# An antibody Fv against a HicA family toxin

The target was a HicA family toxin from a type II toxin-antitoxin system of Actinomycetes. The site covered strands bearing both charged and nonpolar side chains, their adjoining loops, and one face of a helix near the C-terminus.

Target sequence: MRRNDLLKRLRKIASEKGLTFELVEGGNHTKVRIGGRTLIVPRHTEINEMTARGILKDAEKESSESDD

Starting Fv: VH: QVHLVQSGAEVKKPGASVKVSCKASGYTSTFYEIHWVRQAPGQRLEWMGWITFSNGVTRYSQKFQDRVTITRDTSASTAYMELSSLRSEDTAVYYCALQRWDEDDATLSIWGQGTMVTVSS VL: DIVMTQSPDSLAVSLGERATINCKSSQNLLLSGQNINPLAWYQQKPGQPPKLLFYWASNRASGVPDRFSGSGSGTDFTLTISSLQAEDVAVYYCHQQRGSTATFGGGTKVEIK

Backbone model:
Amino acid sequence: MRRNDLLKRLRKIASEKGLTFELVEGGNHTKVRIGGRTLIVPRHTEINEMTARGILKDAEKESSESDD
Amino acid sequence: QVHLVQSGAEVKKPGASVKVSCKASGYTSTFYEIHWVRQAPGQRLEWMGWITFSNGVTRYSQKFQDRVTITRDTSASTAYMELSSLRSEDTAVYYCALQRWDEDDATLSIWGQGTMVTVSS
Amino acid sequence: DIVMTQSPDSLAVSLGERATINCKSSQNLLLSGQNINPLAWYQQKPGQPPKLLFYWASNRASGVPDRFSGSGSGTDFTLTISSLQAEDVAVYYCHQQRGSTATFGGGTKVEIK
């Protein structure tokens, strides 16, 4: 999966859940926060398909900024 | 060599507010978070909140969200934590800690020296 | 907030013996797609700020002696000191950043028996 396509899908997931989306480019990884939950995205142009699917599953998991 | 330097000790009365500063030096990126963590004498570490330095987005602990405000001044490389409606239970050492967004760790690797805030009548 | 529960609250260990500190989270910390647990261990000595020992559960921070090890995944994590030294007397904290907020465990005080 192309990295830019993964990031676009992550932003869409945040929007559909009504959650904030924050993105910071680092040296080796991009940090993505969806509702304050941190996801680590590799900075490769092409991302391994299993890795990309795992990141998307983590983003789709039920979570809340305010849940205990 | 990144250093966090905090403002000096404060003595406050119940009902007052306190504002503690945390200056980052030796780090030119804005891609970091400043976390605030307090520790009452003999007690555990308590996480209060954080601020993303580049865009000012904050998150607060549920315990403190009604009384804490975290801000930053990008030109001064300084974060601030203000705690209002102080009580004797707020007597603690208040730490700031820096978490880098532009490296691979997701931890509080750099800590300020701590600021003692004493709340007494 | 994710609740972090440490056990024991304190332990006394003879010099050269093993110390084992447990940390349990109220929610699963694993980022399964990345295989990362955003859990850290800190050492704190009296009058000092905390010092990082491990990040991502088992990744050793710079300058941390080999006698320290971090392990675990999901909800159960362990910090082990294989052969306790005098300088290891401290309070140890686990800390998570999986949720929207970050939280610390209650700490474990390690003393020499």

Binder residues carry H: for the heavy chain or L: for the light chain, numbered sequentially along each chain; target residues have no prefix. Every structure and every effect on binding described here came from computation, not experiment. Each mutant was built on, and compared with, the working design, meaning the best one so far.

## The heavy chain and the target's strands

The first mutant was H:E33M/H:E103D. H:E33, in CDR-H1, had formed a salt bridge with R33, while H:E103, in CDR-H3, only grazed K31. Predicted binding was reduced, and the mutant could not be placed confidently on the target. Methionine cannot pair with arginine's charge, a plausible cost, although the two replacements were not separated.

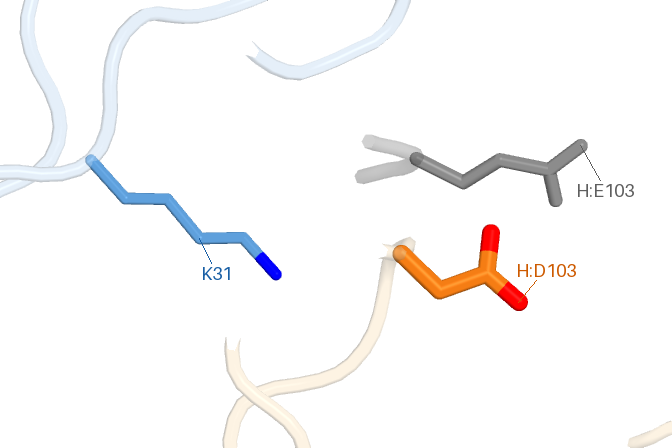
H:E103D near K31, with the old side chain in gray, the new one in orange and target residues in blue. Each close-up shows one of several predicted models, with close polar atoms joined by dashes; a bond that most other predictions lack is treated as absent in the text.

H:F31G/H:D104Y/L:G99D altered a phenylalanine that rested on V24, an aspartate at the fringe of H29, and a glycine lightly touching G36 and R37. The mutant was inferior by the score and had no reliable bound model. Removing the aromatic ring may have cost nonpolar contact, but either of the larger residues could also have interfered.

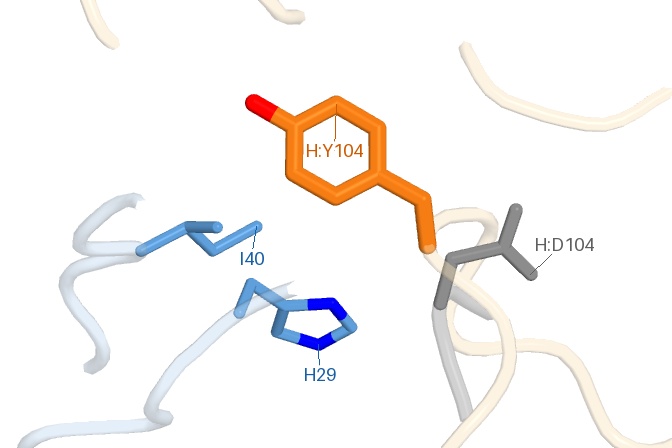
H:D104Y shown with target residues H29 and I40.

In CDR-H2, H:T52I/H:R59K replaced a threonine that brushed E22 and an arginine salt-bridged to E65. The result was a predicted loss, with the binding geometry uncertain. Lysine kept the positive charge, so arginine's reach and broad hydrogen-bonding group, or threonine's hydroxyl, may have mattered.

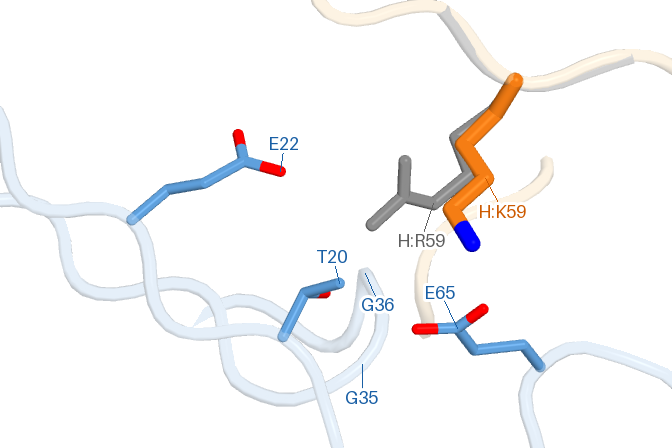
H:R59K, overlaid on the earlier design's pose, with T20, E22, G35, G36 and E65.

## The light chain, the helix and the CDR3 loops

L:S32P changed a CDR-L1 serine that hydrogen-bonded to D58 on the helix through both its backbone and its side chain. This mutant was predicted to bind worse, and no dependable pose emerged. Proline has neither a hydroxyl nor a backbone NH, and in this setting it presumably gave up those bonds without compensation.

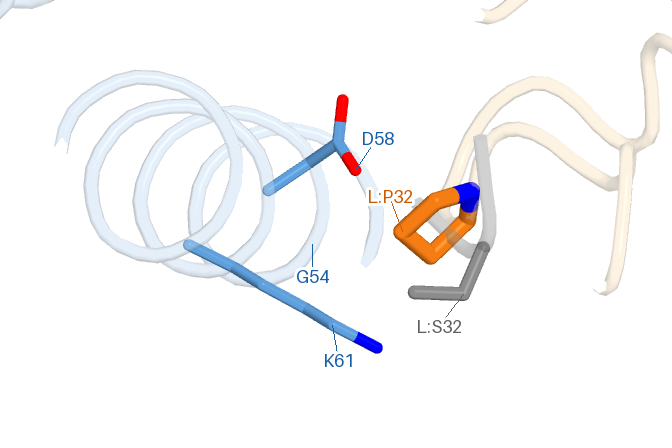
L:S32P beside G54, D58 and K61.

H:R100G/L:Q97R involved both CDR3 loops. H:R100 had made a backbone hydrogen bond to K31, and L:Q97 had marginal contact with R33 and T38. The modelled interface deteriorated, leaving the Fv's position in doubt. Glycine might have loosened CDR-H3, or the new arginine might have been repelled by R33.

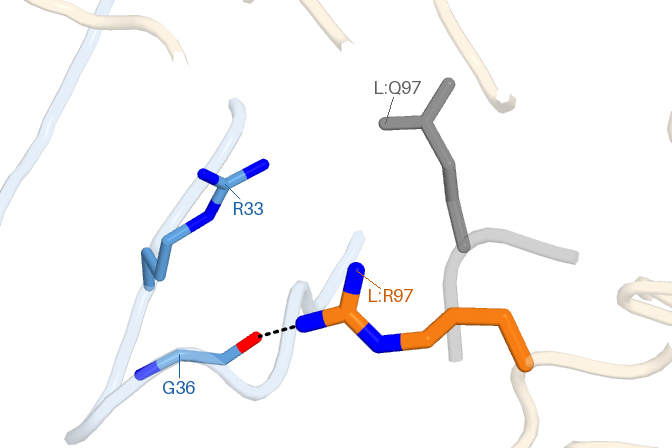
L:Q97R with target residues R33 and G36.

Next came H:D105I/L:L31V/L:S100Y. H:D105 had no steady partner, L:L31 skimmed T38, L39 and D58, and L:S100 lay against G36 while hydrogen-bonding to the E65 backbone. Predicted binding fell, and the model of the complex was unreliable. Tyrosine may have been too bulky for the serine's place, though the blame could not be assigned.

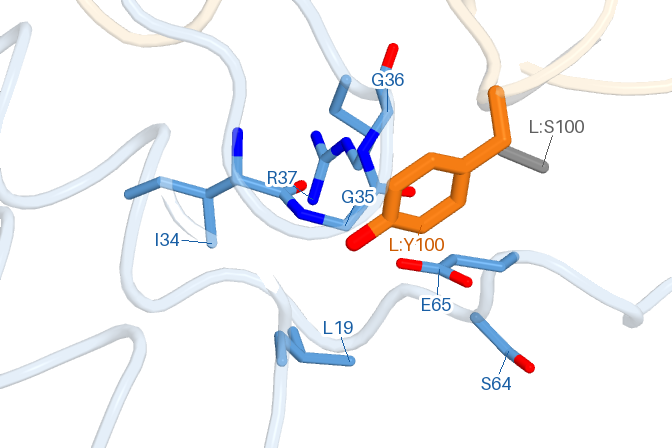
L:S100Y, superimposed on the earlier design's pose, with L19, I34, G35, G36, R37, S64 and E65.

L:Q34N shortened a CDR-L1 glutamine that hydrogen-bonded to the I40 backbone and packed against I40 and I55. Predicted binding was improved, and the mutant became the working design. Asparagine kept the hydrogen bond and the packing at I40 but no longer lay against I55, and L:S100 lost its bond to E65. These contacts did not explain the gain; possibly the shorter amide reached the same partner with less conformational cost.

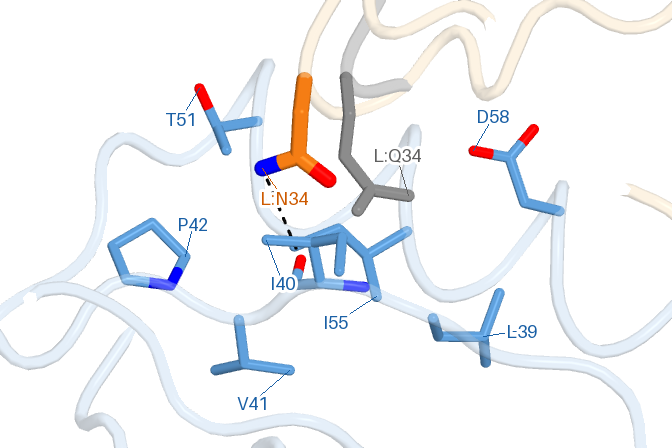
L:Q34N among L39, I40, V41, P42, T51, I55 and D58.

At the neighboring position, L:G33W replaced a glycine whose backbone hydrogen-bonded to D58. A large predicted loss followed, and no convincing pose was found. The indole probably had no room so close to the helix, or the loop needed a backbone conformation that favors glycine.

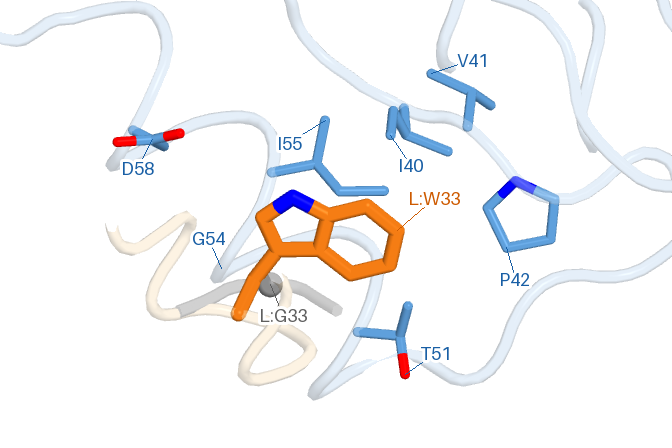
L:G33W with I40, V41, P42, T51, G54, I55 and D58.

## The charged patch around R37 and E62

H:R59H/L:R98Y exchanged two arginines. In the working design, H:R59 hydrogen-bonded to T20, while L:R98 formed a salt bridge with E62 but lay near the like charge of R37. Predicted binding was essentially unchanged, and neither replacement was kept. The histidine bonded to E22. The tyrosine packed against and hydrogen-bonded to R37 and made a backbone-to-backbone bond with T38, while L:N34 lost its bond to I40. The gains and losses apparently balanced.

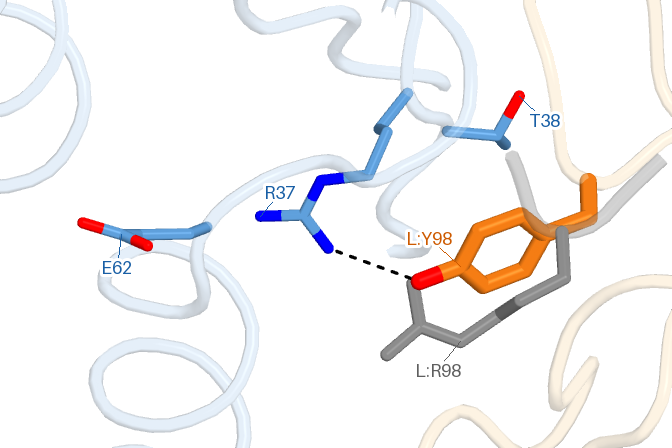
L:R98Y, from the double mutant, with R37, T38 and E62.

L:R98Y was then made alone, again removing the arginine between R37 and E62. It was about level with the working design by the score and was not retained. Tyrosine once more packed and hydrogen-bonded at R37, and L:Q27 gained a bond to S64. Relief from repulsion may simply have offset the lost salt bridge.

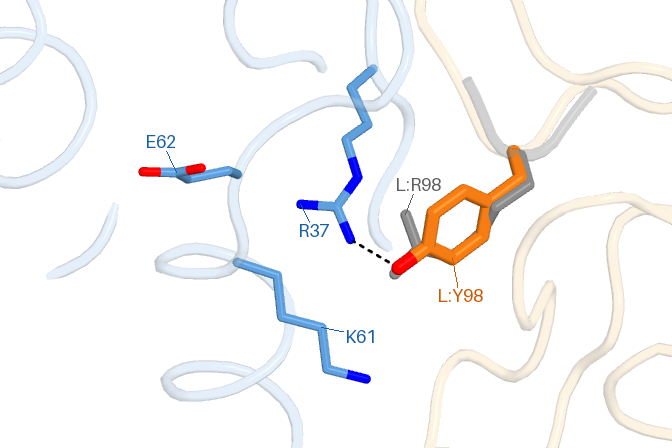
The single replacement L:R98Y with R37, K61 and E62.

## Across the strands and the helix

H:E33D/H:E103Y/L:S32P changed the glutamate paired with R33, a CDR-H3 glutamate that now lacked any steady contact, and the serine bonded to D58. The mutant was predicted to bind far better and took over as the working design.

The Fv shifted on the target. H:D33 kept the salt bridge with R33, H:Y103 made a backbone hydrogen bond to K31, and L:P32 packed against G54, I55 and D58. CDR-H2 gained contacts, with H:W50 on G36, H:T52 on R33 and H:S54 bonded to E22. The hydrogen bonds from H:D104 to N28 and from L:G33 to D58 disappeared, as did the salt bridge from L:R98 to E62. Since proline alone had been unfavorable in the starting design, its fit against the helix probably depended on the accompanying replacements or on L:N34.

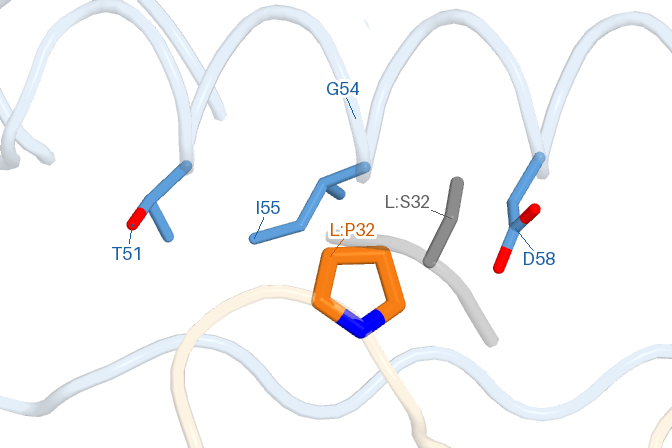
L:S32P, from the triple mutant, with T51, G54, I55 and D58.

In H:N55A/H:Q99N, the CDR-H2 asparagine had packed on T20 and hydrogen-bonded to E22, whereas the CDR-H3 glutamine had no lasting target contact. The modelled interface improved, and both replacements were carried forward. H:A55 retained only the T20 packing, and H:N99 still had no steady partner. Elsewhere, H:F31 settled on E22, and H:W101 reached L23 and traded packing on T38 for a hydrogen bond. H:W50 left R33 and H:V57 left T20. The smaller side chains may have let the loops seat better, but their separate contributions were unknown.

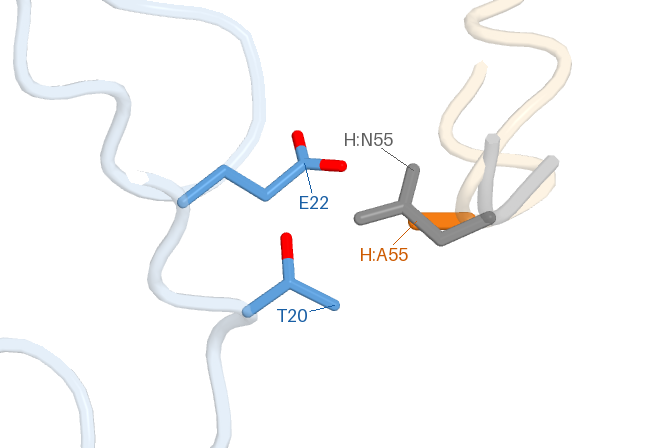
H:N55A beside T20 and E22.

L:P32S put serine back in place of the proline lying on G54, I55 and D58. Predicted binding was sharply reduced. The serine recovered its hydrogen bonds to D58, but the pose moved: H:F31 slid from E22 to V24, H:T52 left R33, and H:A55 left T20. New contacts from H:R59 to the G35 backbone and from H:W101 to T38 evidently did not compensate. This single reversal showed that proline mattered in this background, probably because its rigid ring held the Fv in a position that also suited the heavy chain.

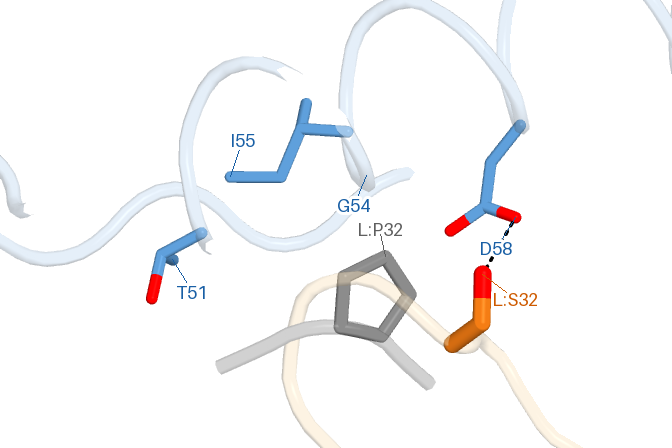
L:P32S with helix residues T51, G54, I55 and D58.

## The loops around G36 and E62

H:D102Y/L:L31F/L:S100N replaced an aspartate just touching V24, a leucine in slight contact with I40 and D58, and the serine that now packed on G36 and hydrogen-bonded to E62. The combination was inferior by the score. H:Y102 bonded to E22 and packed on V24, L:F31 covered T38 and I40, and L:N100 engaged D67 and the S64 backbone. However, H:F31 lost E22, H:R59 lost its packing on E65, and H:W101 lost L23. The larger residues seemed to have won local contacts at the expense of the overall fit.

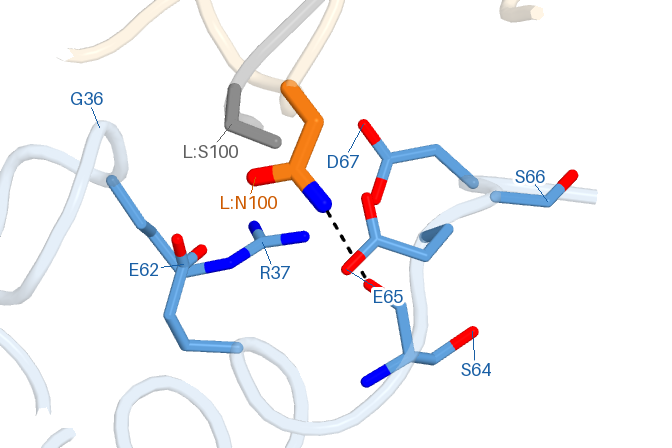
L:S100N with G36, R37, E62, S64, E65, S66 and D67.

H:V57L enlarged a CDR-H2 valine that rested on G35. Predicted binding stayed about the same, and valine remained in the working design. Leucine also lay on G35, although H:T52 lost its packing on R33 and H:R59 its packing on E65. The exposed glycine backbone apparently accepted either aliphatic side chain.

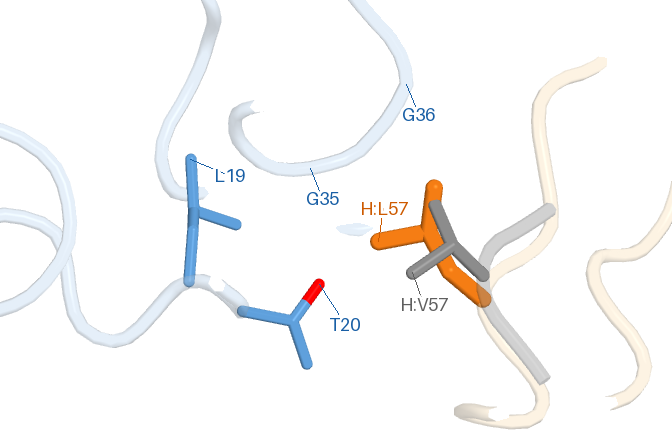
H:V57L with L19, T20, G35 and G36.

H:V57H placed an imidazole at that same contact with G35. This mutant was predicted to bind much worse. Histidine packed on G35 and G36 and hydrogen-bonded to E62 and the G36 backbone, and H:D102 gained packing on V24. Meanwhile, the contacts of H:R59 with E65, H:W101 with L23 and H:D104 with K31 were lost. Burying a polar ring and disturbing other contacts may have cost more than the new bonds returned.

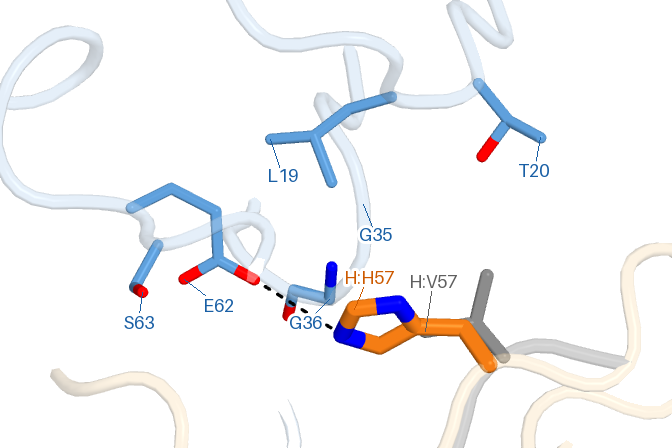
H:V57H with L19, T20, G35, G36, E62 and S63.

H:W50Q/H:S54R/L:S100L changed the tryptophan on G36, the serine bonded to E22, and the serine touching G36 and E62. The modelled interface deteriorated severely. H:Q50 found no steady partner, H:R54 only brushed E22 despite its opposite charge, and L:L100 packed on R37 instead. H:Y103 gained a backbone bond to K31 as H:D104 lost one, and packing on E65 and L23 was again lost. Uncovering G36 and giving up the serines' hydrogen bonds were likely causes, though no replacement was isolated.

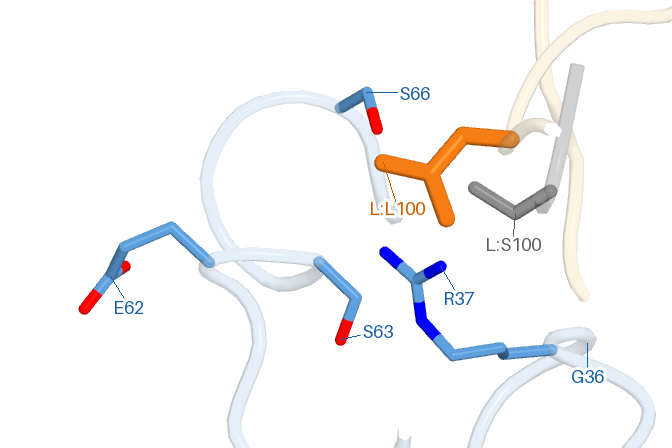
L:S100L with G36, R37, E62, S63 and S66.

## The assembled interface

The best design overall carried H:E33D/H:N55A/H:Q99N/H:E103Y/L:S32P/L:Q34N. It was predicted to bind far better than the starting Fv, and its interface was modelled with confidence.

Final Fv: VH: QVHLVQSGAEVKKPGASVKVSCKASGYTSTFYDIHWVRQAPGQRLEWMGWITFSAGVTRYSQKFQDRVTITRDTSASTAYMELSSLRSEDTAVYYCALNRWDYDDATLSIWGQGTMVTVSS VL: DIVMTQSPDSLAVSLGERATINCKSSQNLLLPGNNINPLAWYQQKPGQPPKLLFYWASNRASGVPDRFSGSGSGTDFTLTISSLQAEDVAVYYCHQQRGSTATFGGGTKVEIK

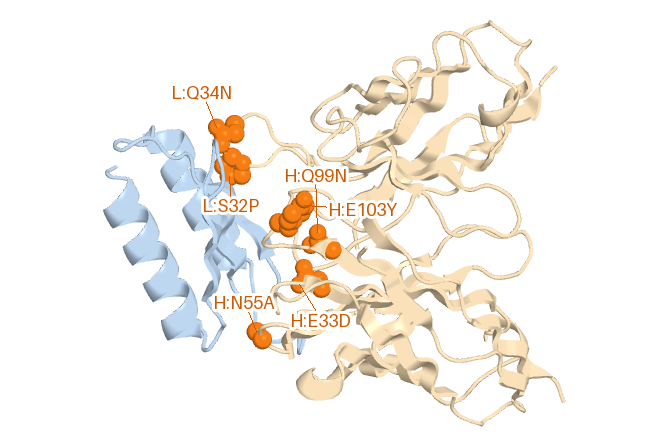
The final complex, with the target in pale blue, the binder in pale orange and side chains differing from the start as orange spheres.

On the strands, the predictions favored a broad aromatic contact surrounded by complementary charges. H:W101, never itself replaced, spread across E22 to V24 and K31 to R33 and hydrogen-bonded to T38. H:D33 paired with R33, H:D105 with K31, and H:R59 with E62 in the nearby loop. The G35 and G36 loop was best covered by tryptophan at H:50 and valine or leucine at H:57, with small residues nearby: serine at H:54 and L:100 for hydrogen bonds to acids, and alanine at H:55 against T20.

On the light-chain side, the predictions favored a compact CDR-L1, with asparagine at L:34, glycine at L:33 and, in combination with the other retained replacements, proline at L:32 against the helix. L:I36 and L:W56 covered I40, while L:98 had tolerated either arginine or tyrosine.

The predictions argued against tryptophan at L:33, histidine at H:57 and a return to serine at L:32 in the final background. Mutants that enlarged L:S100 or removed the acid at H:33 also scored worse, though always alongside other replacements. Preserving the fit across both chains tended to count for more than adding local hydrogen bonds.